Q: How does a small protein hold on to a surface where nonpolar patches lie among many charged side chains? That is the problem posed by this site on the tyrosine recombinase XerC from Lachnospiraceae.

The target sequence is: MNALNNYIAEYIEYCEYRKRLDSKTLKAYKIDLKQFEDFCTDLSDCFAKSVVDDFITNLHKQYKPKTVRRKIASLKAFFHHMEYRELLNENPFAKLDIRFREAKLLPKTVPFHSIQAFLSTLYAQKELAESKYQLRCCIRDIAVIELLFATGMRISELCSLKPSDMDFENNNILIYGKGAKERIIQLGNQEVISALILYQETIKTDIKVCGYFL

The starting minibinder, 93 residues long, is: SNKLADKYAKKIAKRYGKNAHEYDDDDAQDNLAFLRLLADMFKRYKNSEEIQTMILILIIQIGQKEPELVPVFFDLLSEEDLERIDKILEELQ

Predicted starting complex, target first:
């Protein structure tokens, strides 16, 4: 019991300080992992597959499927951390969730065809938009995905872009990287440029002053 | 896949066939920001199972590397959205 409590406390600190999860999320994890700790009272091997299976069965008796799924995801993340810490030889969740195992067969990086399908679907949805709100959301989403895919910039850099960083006269973008290093990316594709110009026009019509471009 | 989506897929394949960038997701803060973006999109595209399925594929790929972020994604979604996820995952069986 005390050993599992210590492992849970260390995991919560890792989530708080290394992953910087907010207090609401951490509270939910504490509740979920406390339930597992209580279920494991006086057990010699709380990481055994049979114990995890029994715990999951017990959750299904008490909660709706959606709630059970969330609680299992919290527990899976904790077990993965324990495996990363080399405190487990075998992770029982690798054998319990076949649906996630099937998705695990996808490439470790986002494959080009997945991004291509995502973009093509977004453009199709833009043509099918039935309200001004839906149209504006599609235009913004297209601009975001086009920028990420065409430039390879980090999400944090994209989220920090300001309208003044965009130069549509010369088709370039000023990016402030790590350590105040800056770089300029030349946009070479007219369809990407057109998507960004269209998005810029939508933020003008909102009359709202935005500190960020996206 | 529908005919309109196929039309754009061909255009995008021609455009990116030689010079596509792969997304680099080693930064934990970038992954968290990306998950928040994906959750927002999931909520807004209730009428497109195709977009919601693509979002789930991206989440699963992130979760293979950083599984502690998957519950963050679920916590950002409504009960209705999570029921939709269950239906999509059921169809993948």
């Amino acid at each position: 019991m005390n050993a599992l409590n210590n492992y849970i406390a260390e995991y919560i600190e890792y989530c708080e300080y290394r992953k910087r999860l907010d207090s609401k999320t951490l509270k939910a994890y504490k509740i979920d992992l406390k339930q597992f700790e209580d279920f494991c009272t006086d057990l010699s091997d709380c990481f055994a597959k049979s114990v995890v299976d029994d715990f999951i069965t017990n959750l299904h008796k008490q909660y709706k499927p959606k709630t059970v799924r969330r609680k299992i995801a919290s527990l899976k993340a904790f077990f993965h951390h324990m495996e990363y810490r080399e405190l487990l030889n075998e992770n029982p969740f690798a054998k319990l969730d076949i649906r996630f195992r099937e998705a695990k067969l996808l490439p470790k990086t986002v494959p080009f065809h997945s991004i291509q399908a995502f973009l093509s679907t977004l453009y199709a949805q833009k043509e099918l938009a039935e309200s001004k709100y839906q149209l504006r959301c599609c235009i913004r989403d297209i601009a975001v995905i086009e920028l990420l895919f065409a430039t390879g910039m980090r999400i944090s850099e994209l989220c920090s872009l300001k309208p003044s960083d965009m130069d549509f006269e010369n088709n370039n973008i000023l990016i402030y990287g790590k350590g105040a290093k800056e770089r300029i990316i030349q946009l070479g594709n007219q369809e990407v440029i057109s998507a960004l110009i269209l998005y810029q026009e939508t933020i003008k019509t909102d009359i709202k002053v935005c500190g960020y471009f996206l | 896949s529908n005919k309109l989506a196929d039309k754009y897929a061909k255009k995008i394949a021609k455009r990116y066939g030689k010079n596509a960038h792969e997304y680099d997701d080693d930064d934990a803060q970038d992954n968290l920001a990306f998950l928040r973006l994906l959750a927002d999109m999931f909520k807004r595209y209730k009428n497109s199972e195709e977009i919601q399925t693509m979002i789930l594929i991206l989440i699963i790929q992130i979760g293979q590397k950083e599984p502690e972020l998957v519950p963050v994604f679920f916590d950002l979604l409504s009960e209705e959205d999570l029921e939709r996820i269950d239906k999509i995952l059921e169809e993948l069986q």

A: It has to cover those patches while leaving charges paired or in water. All structures and binding outcomes here are computed, not measured. Each design is built on the best so far, the baseline, and its substitutions carry forward only if it ranks higher.

Q: What happens with I51Y in binder helix 3 and E68L in helix 4?

A: I51 rests against target T121 and Q125, while E68 touches target C15, forms a salt bridge with K19 and hydrogen-bonds through its backbone to Y29. The design ranks lower. It has no reliable predicted placement, so contacts cannot explain the drop.

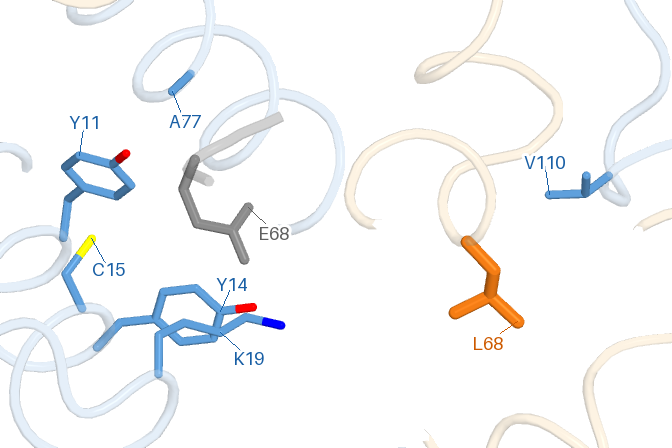
E68L laid onto the earlier pose near target C15 and K19, with the old side chain gray, the new one orange and target residues blue. The close-ups each come from a single predicted structure, whose polar contacts are dashed; the text counts only contacts that most of the models share.

Q: And E68Y with A9T, in helix 1?

A: A9 only grazes target S120, and E68 pairs with target K19. The ranking hardly moves. In a shifted pose, T9 hydrogen-bonds to target S120 and Y68 has no lasting partner. Either the salt bridge is dispensable or other changes offset its loss.

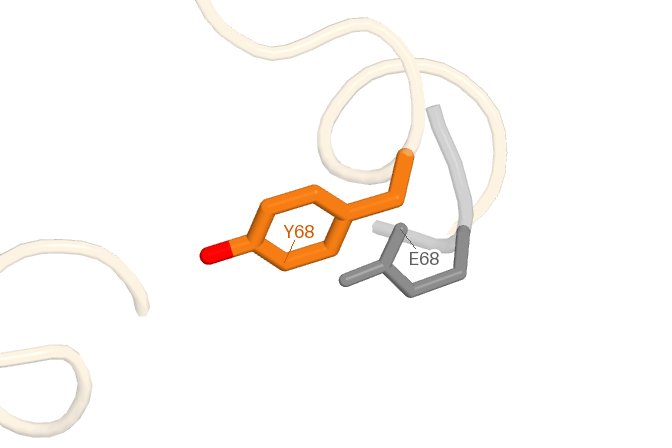
E68Y, with no target residue near enough to draw.

Q: What about E68D with L58I, in helix 3?

A: L58 lies against target F118, and E68 still has its salt bridge. The prediction comes out about level. The pose shifts, but I58 keeps target F118, and D68 keeps target K19 while reaching Y14 and Y84. Both substitutions conserve their chemistry, which may explain the tolerance.

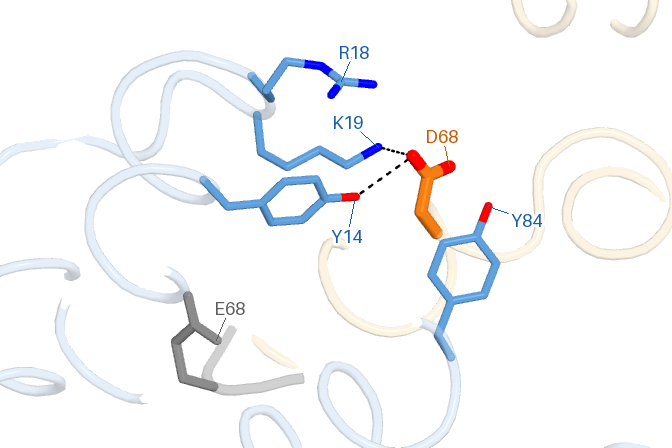
E68D beside target Y14, R18, K19 and Y84.

Q: How do I12S in helix 1 and Q61M in helix 3 fare?

A: I12 nestles among target Q116, L119, S120 and Y123, whereas Q61 brushes target T109 and P111. Predicted binding is essentially unchanged. The small, polar S12 loses that packing and M61 meets target V110, but the binder sits differently, which obscures their separate effects.

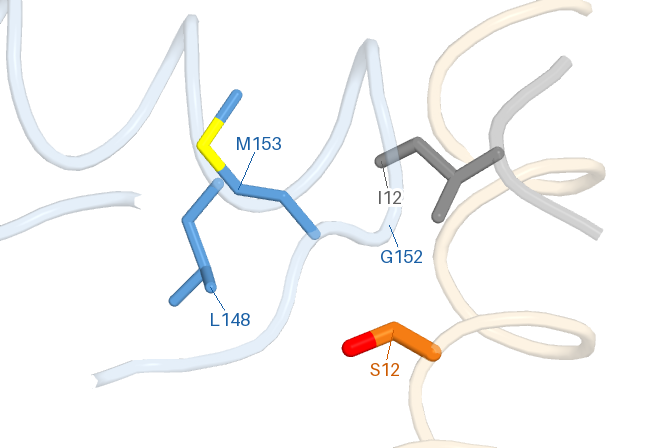
I12S in the new pose, with target L148, G152 and M153.

Q: What of P67H in helix 4 with L82T in helix 5?

A: P67 contacts target A77 and H80, and L82 contacts target K66. This design ranks alongside the baseline. H67 touches target Y14 and Y84 and hydrogen-bonds to H80 and H81, while T82 meets target L96. Binder P71 loses target Y29 and A73, so gains and losses may cancel.

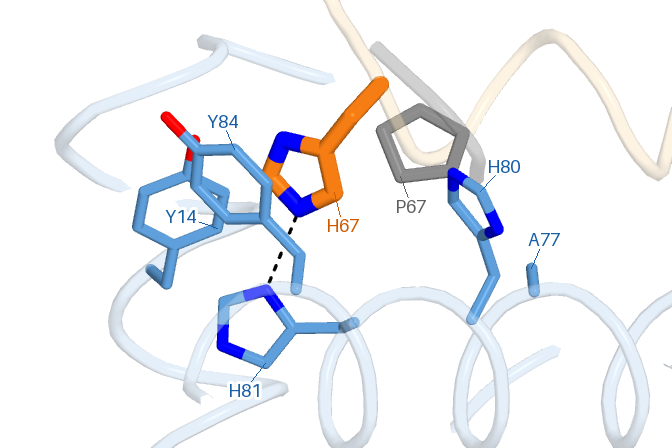
P67H among target Y14, A77, H80, H81 and Y84.

Q: Suppose helix 3 takes E50T and I55V?

A: E50 leans on target T121, and I55 on target F118. The design comes out far ahead in the prediction and becomes the baseline. T50 covers target A117 as well as T121, and V55 has no steady contact. The pose shifts, bringing binder Y16 against target L119. Threonine may suit this uncharged patch better than a carboxylate, and the smaller valine may let the helix settle, but neither substitution is tested alone.

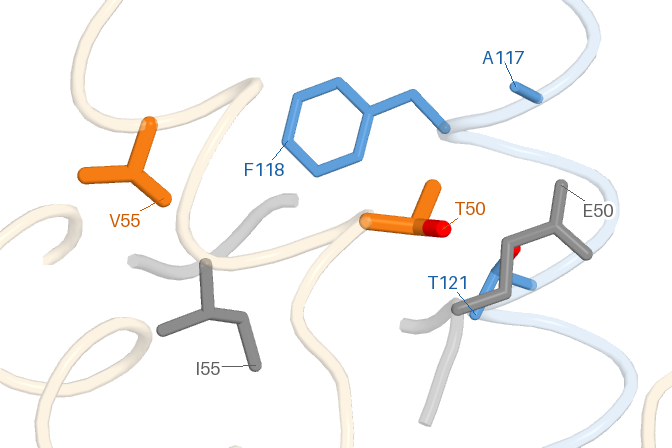
E50T and I55V with target A117, F118 and T121.

Q: What follows from D40Y and R44V in helix 2, plus E79W in helix 5?

A: D40 pairs with target R140, R44 pairs with target D141 and touches C137, and E79 has no stable partner. These substitutions are predicted to diminish binding sharply. Y40 hydrogen-bonds to target D141, W79 lies on target R69, and V44 loses contact. Giving up the helix 2 salt bridges is a plausible cost, though the pose also moves.

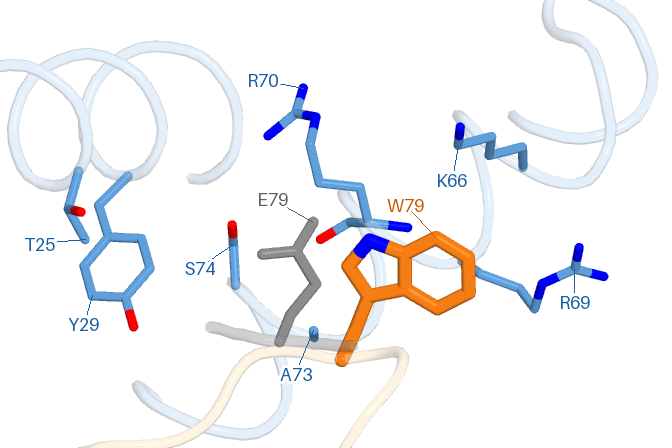
E79W near target K66, R69 and R70.

Q: And E22F in the loop after helix 1, A33K in helix 2 and L58M in helix 3?

A: E22 touches target T109, A33 touches target C159 and L214, and L58 touches target F118. The design ranks higher, so all three join the baseline. With the pose adjusted, F22 packs against target V110 and F149, K33 retains target C159, and M58 retains target F118. Binder Q29 also gains hydrogen bonds to the target backbone at K19 and R20. An aromatic ring covering nonpolar surface could be the benefit, but the credit belongs to the set.

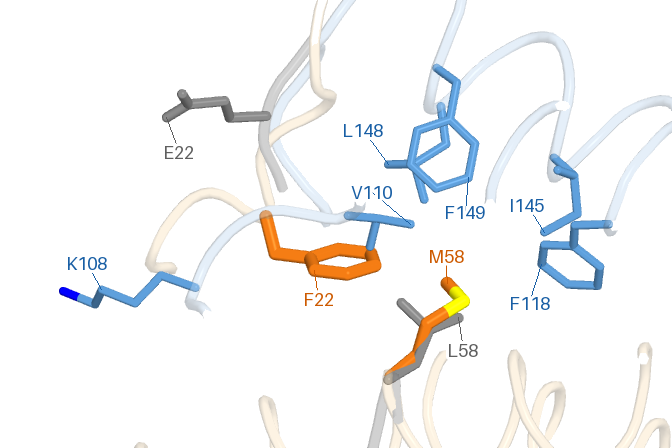
L58M and E22F with target V110, F118, I145 and F149.

Q: What do K7L in helix 1 and D40E and R44H in helix 2 do?

A: K7 forms a salt bridge with target E127 and R44 with target D141, while D40 now lacks a steady partner. The result falls far behind in the prediction. In a shifted pose, E40 pairs with target R140, L7 loses contact, and H44 touches target Q134 and C137. Leucine and a mostly neutral histidine probably cannot stand in for long, positive side chains facing acids.

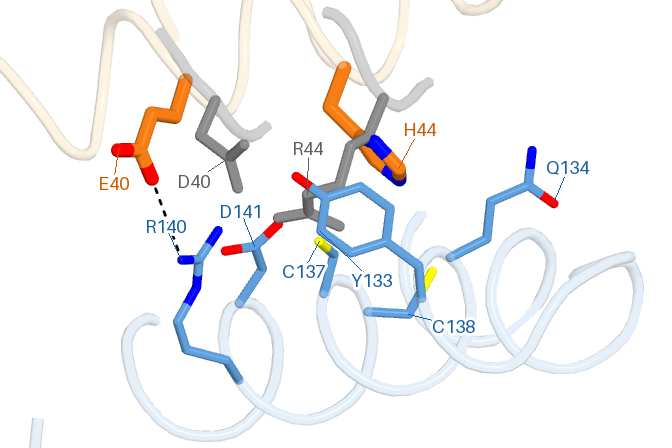
R44H and D40E near target Q134, C137, R140 and D141.

Q: How about K11F in helix 1, N19Y in the following loop and L32R in helix 2?

A: K11 lies against target E191, N19 touches target P111 and hydrogen-bonds to the F112 backbone, and L32 skims target L21. This combination ranks much lower. F11 finds no partner and Y19 moves to target K108. R32 bonds with target D22 and T25, which apparently fails to make up for the lost contacts.

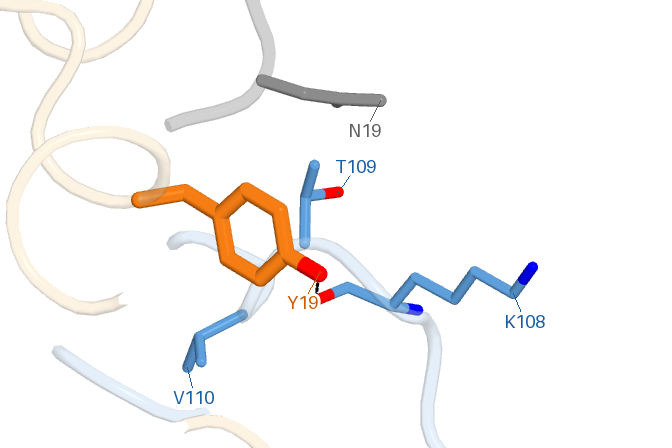
N19Y beside target K108, T109 and V110.

Q: What if helix 1, the loop and helix 4 take I12Y, F22W and P67Y?

A: I12 occupies its patch around target L119, F22 covers target V110 and F149, and P67 meets target A77 and H80. The prediction shows little change. The pose shifts, leaving Y12 and W22 without steady contacts, while Y67 adds a hydrogen bond to target H81. The contacts do not readily explain why the lost packing costs so little.

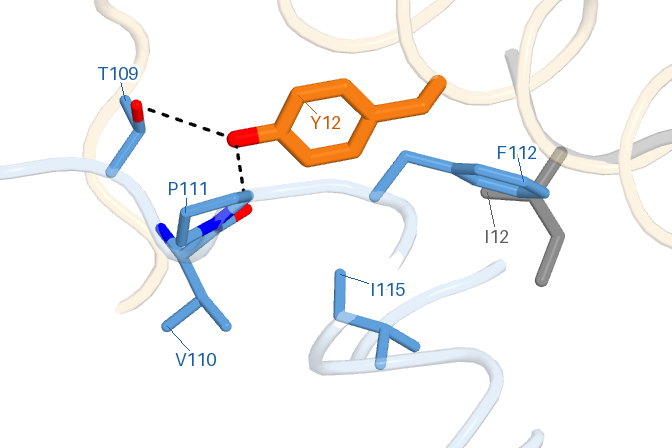
I12Y in the new pose, near target V110, P111, F112 and I115.

Q: And R36T in helix 2 with E90D in helix 5?

A: Neither original residue holds a steady target contact. The design comes out behind in the prediction. T36 remains unengaged, and D90 gains a salt bridge with target R99. The pose moves and binder Q29 loses its bonds to the target backbone, so the cost may be indirect.

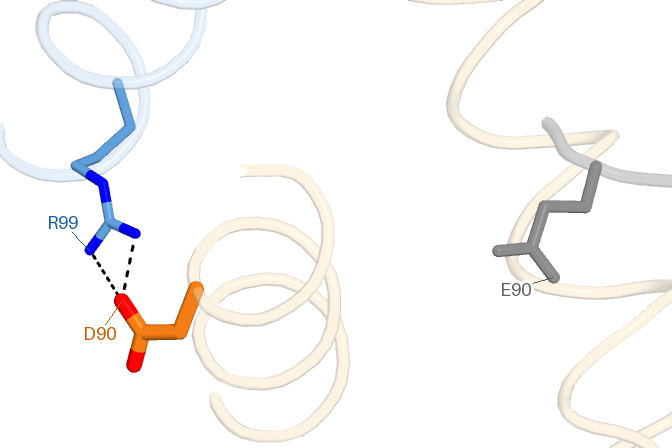
E90D with target R99.

Q: Where do K18I in the loop and P71N in helix 4 land?

A: K18 scarcely reaches target F112, while P71 fits against target Y29, A73 and S74. The pair ranks lower than the baseline. I18 makes no lasting contact, and N71 hydrogen-bonds to target Y29 but loses S74. Proline's rigid, nonpolar ring may fit better here, although K18I could also contribute.

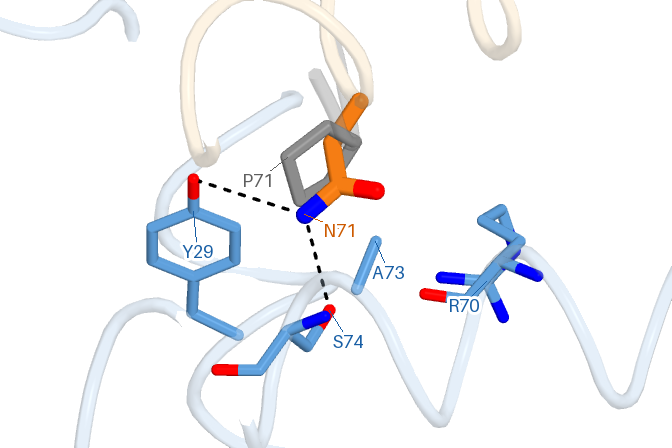
P71N among target Y29, R70, A73 and S74.

Q: What about Y8F in helix 1 together with N19Y?

A: Y8 lies along target S120, Y123 and A124 and hydrogen-bonds to E127, while N19 holds the target F112 backbone. Binding is predicted to diminish. In the shifted pose, F8, lacking the hydroxyl, has no steady contact, and Y19 bonds to the target backbone at L148 and F149. Either original hydrogen bond may help position the binder.

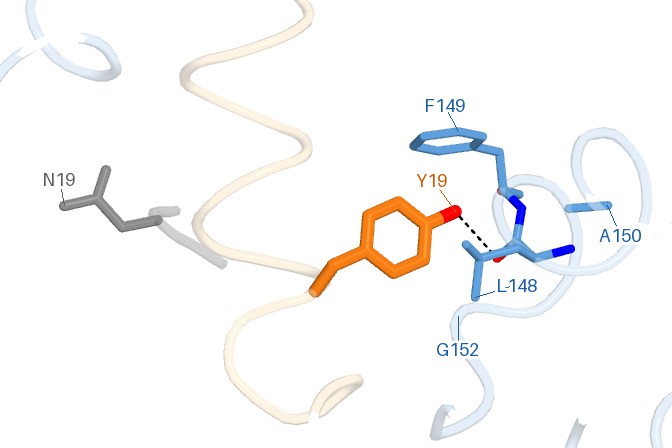
N19Y near target L148, F149, A150 and G152.

Q: And E66H and L77F, in the loops flanking helix 4?

A: E66 pairs with target K19, and the L77 backbone hydrogen-bonds to target K66. The design roughly ties with the baseline. H66 only brushes target K19, suggesting that this salt bridge is not essential. F77 keeps the backbone bond, which needs no particular side chain.

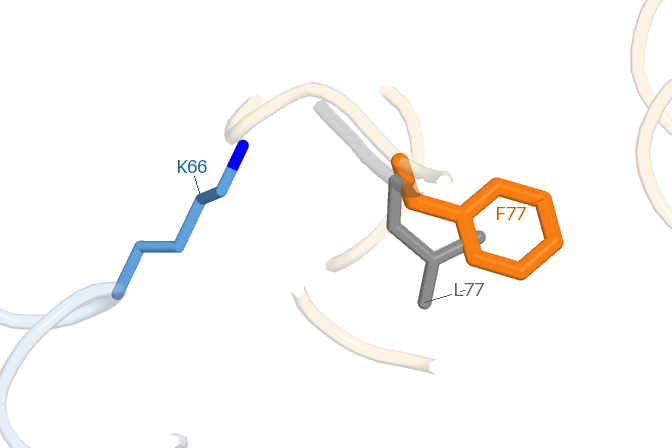
L77F beside target K66.

Q: What comes of Y8N, M41H and M54F, in helices 1, 2 and 3?

A: Y8 spans its patch from target S120 to E127, M41 touches target F118 and D141, and M54 touches target S114 and F118. The design ranks far lower. Its placement is too uncertain to assign contacts, so disrupted packing is only a guess.

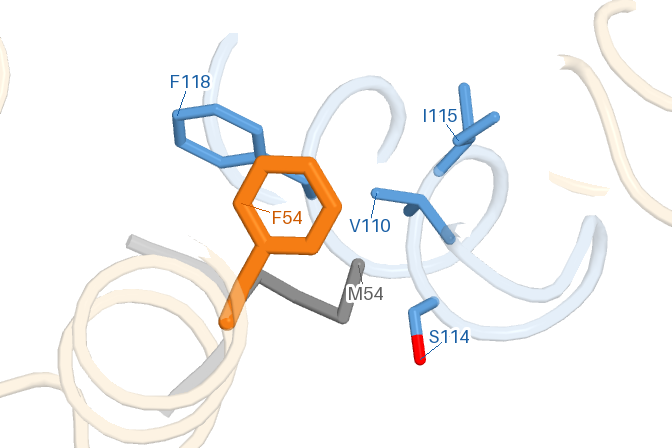
M54F with target V110, S114, I115 and F118.

Q: Which design stands highest overall?

A: The one carrying E22F, A33K, E50T, I55V and L58M, which together are predicted to boost binding greatly over the start. Its interface is modelled with confidence.

Its sequence is: SNKLADKYAKKIAKRYGKNAHFYDDDDAQDNLKFLRLLADMFKRYKNSETIQTMVLIMIIQIGQKEPELVPVFFDLLSEEDLERIDKILEELQ

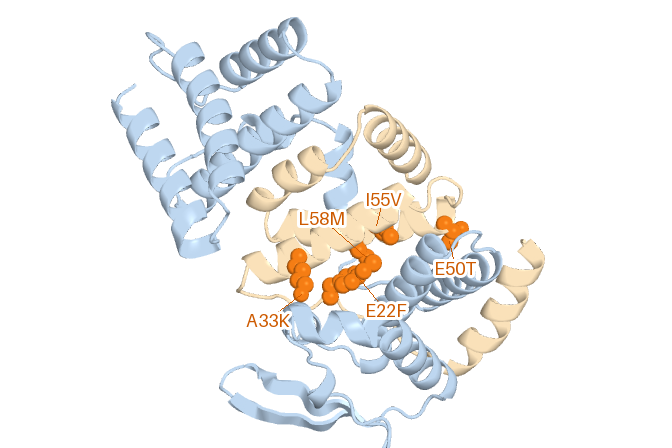
The final complex, with the target pale blue, the binder pale orange and side chains that differ from the start as orange spheres.

Q: So what does this target want from a binder?

A: The predictions favor compact, uncharged side chains at binder positions 50 and 55, near target A117, F118 and T121. They also favor the set with phenylalanine at 22 against target V110 and F149, methionine at 58 against target F118, and lysine at 33. Around this packing, the best design keeps positive K7 and R44 opposite target E127 and D141, hydrogen bonds from Y8 and N19, and P71 against target Y29.

They disfavor combinations that remove those charges, replace binder Y8 or P71, or put tyrosine at 19, and a new salt bridge elsewhere is no assurance of a gain. Binder positions 12 and 67 appear more tolerant. Because the substitutions come in groups, each preference for a single position remains an inference.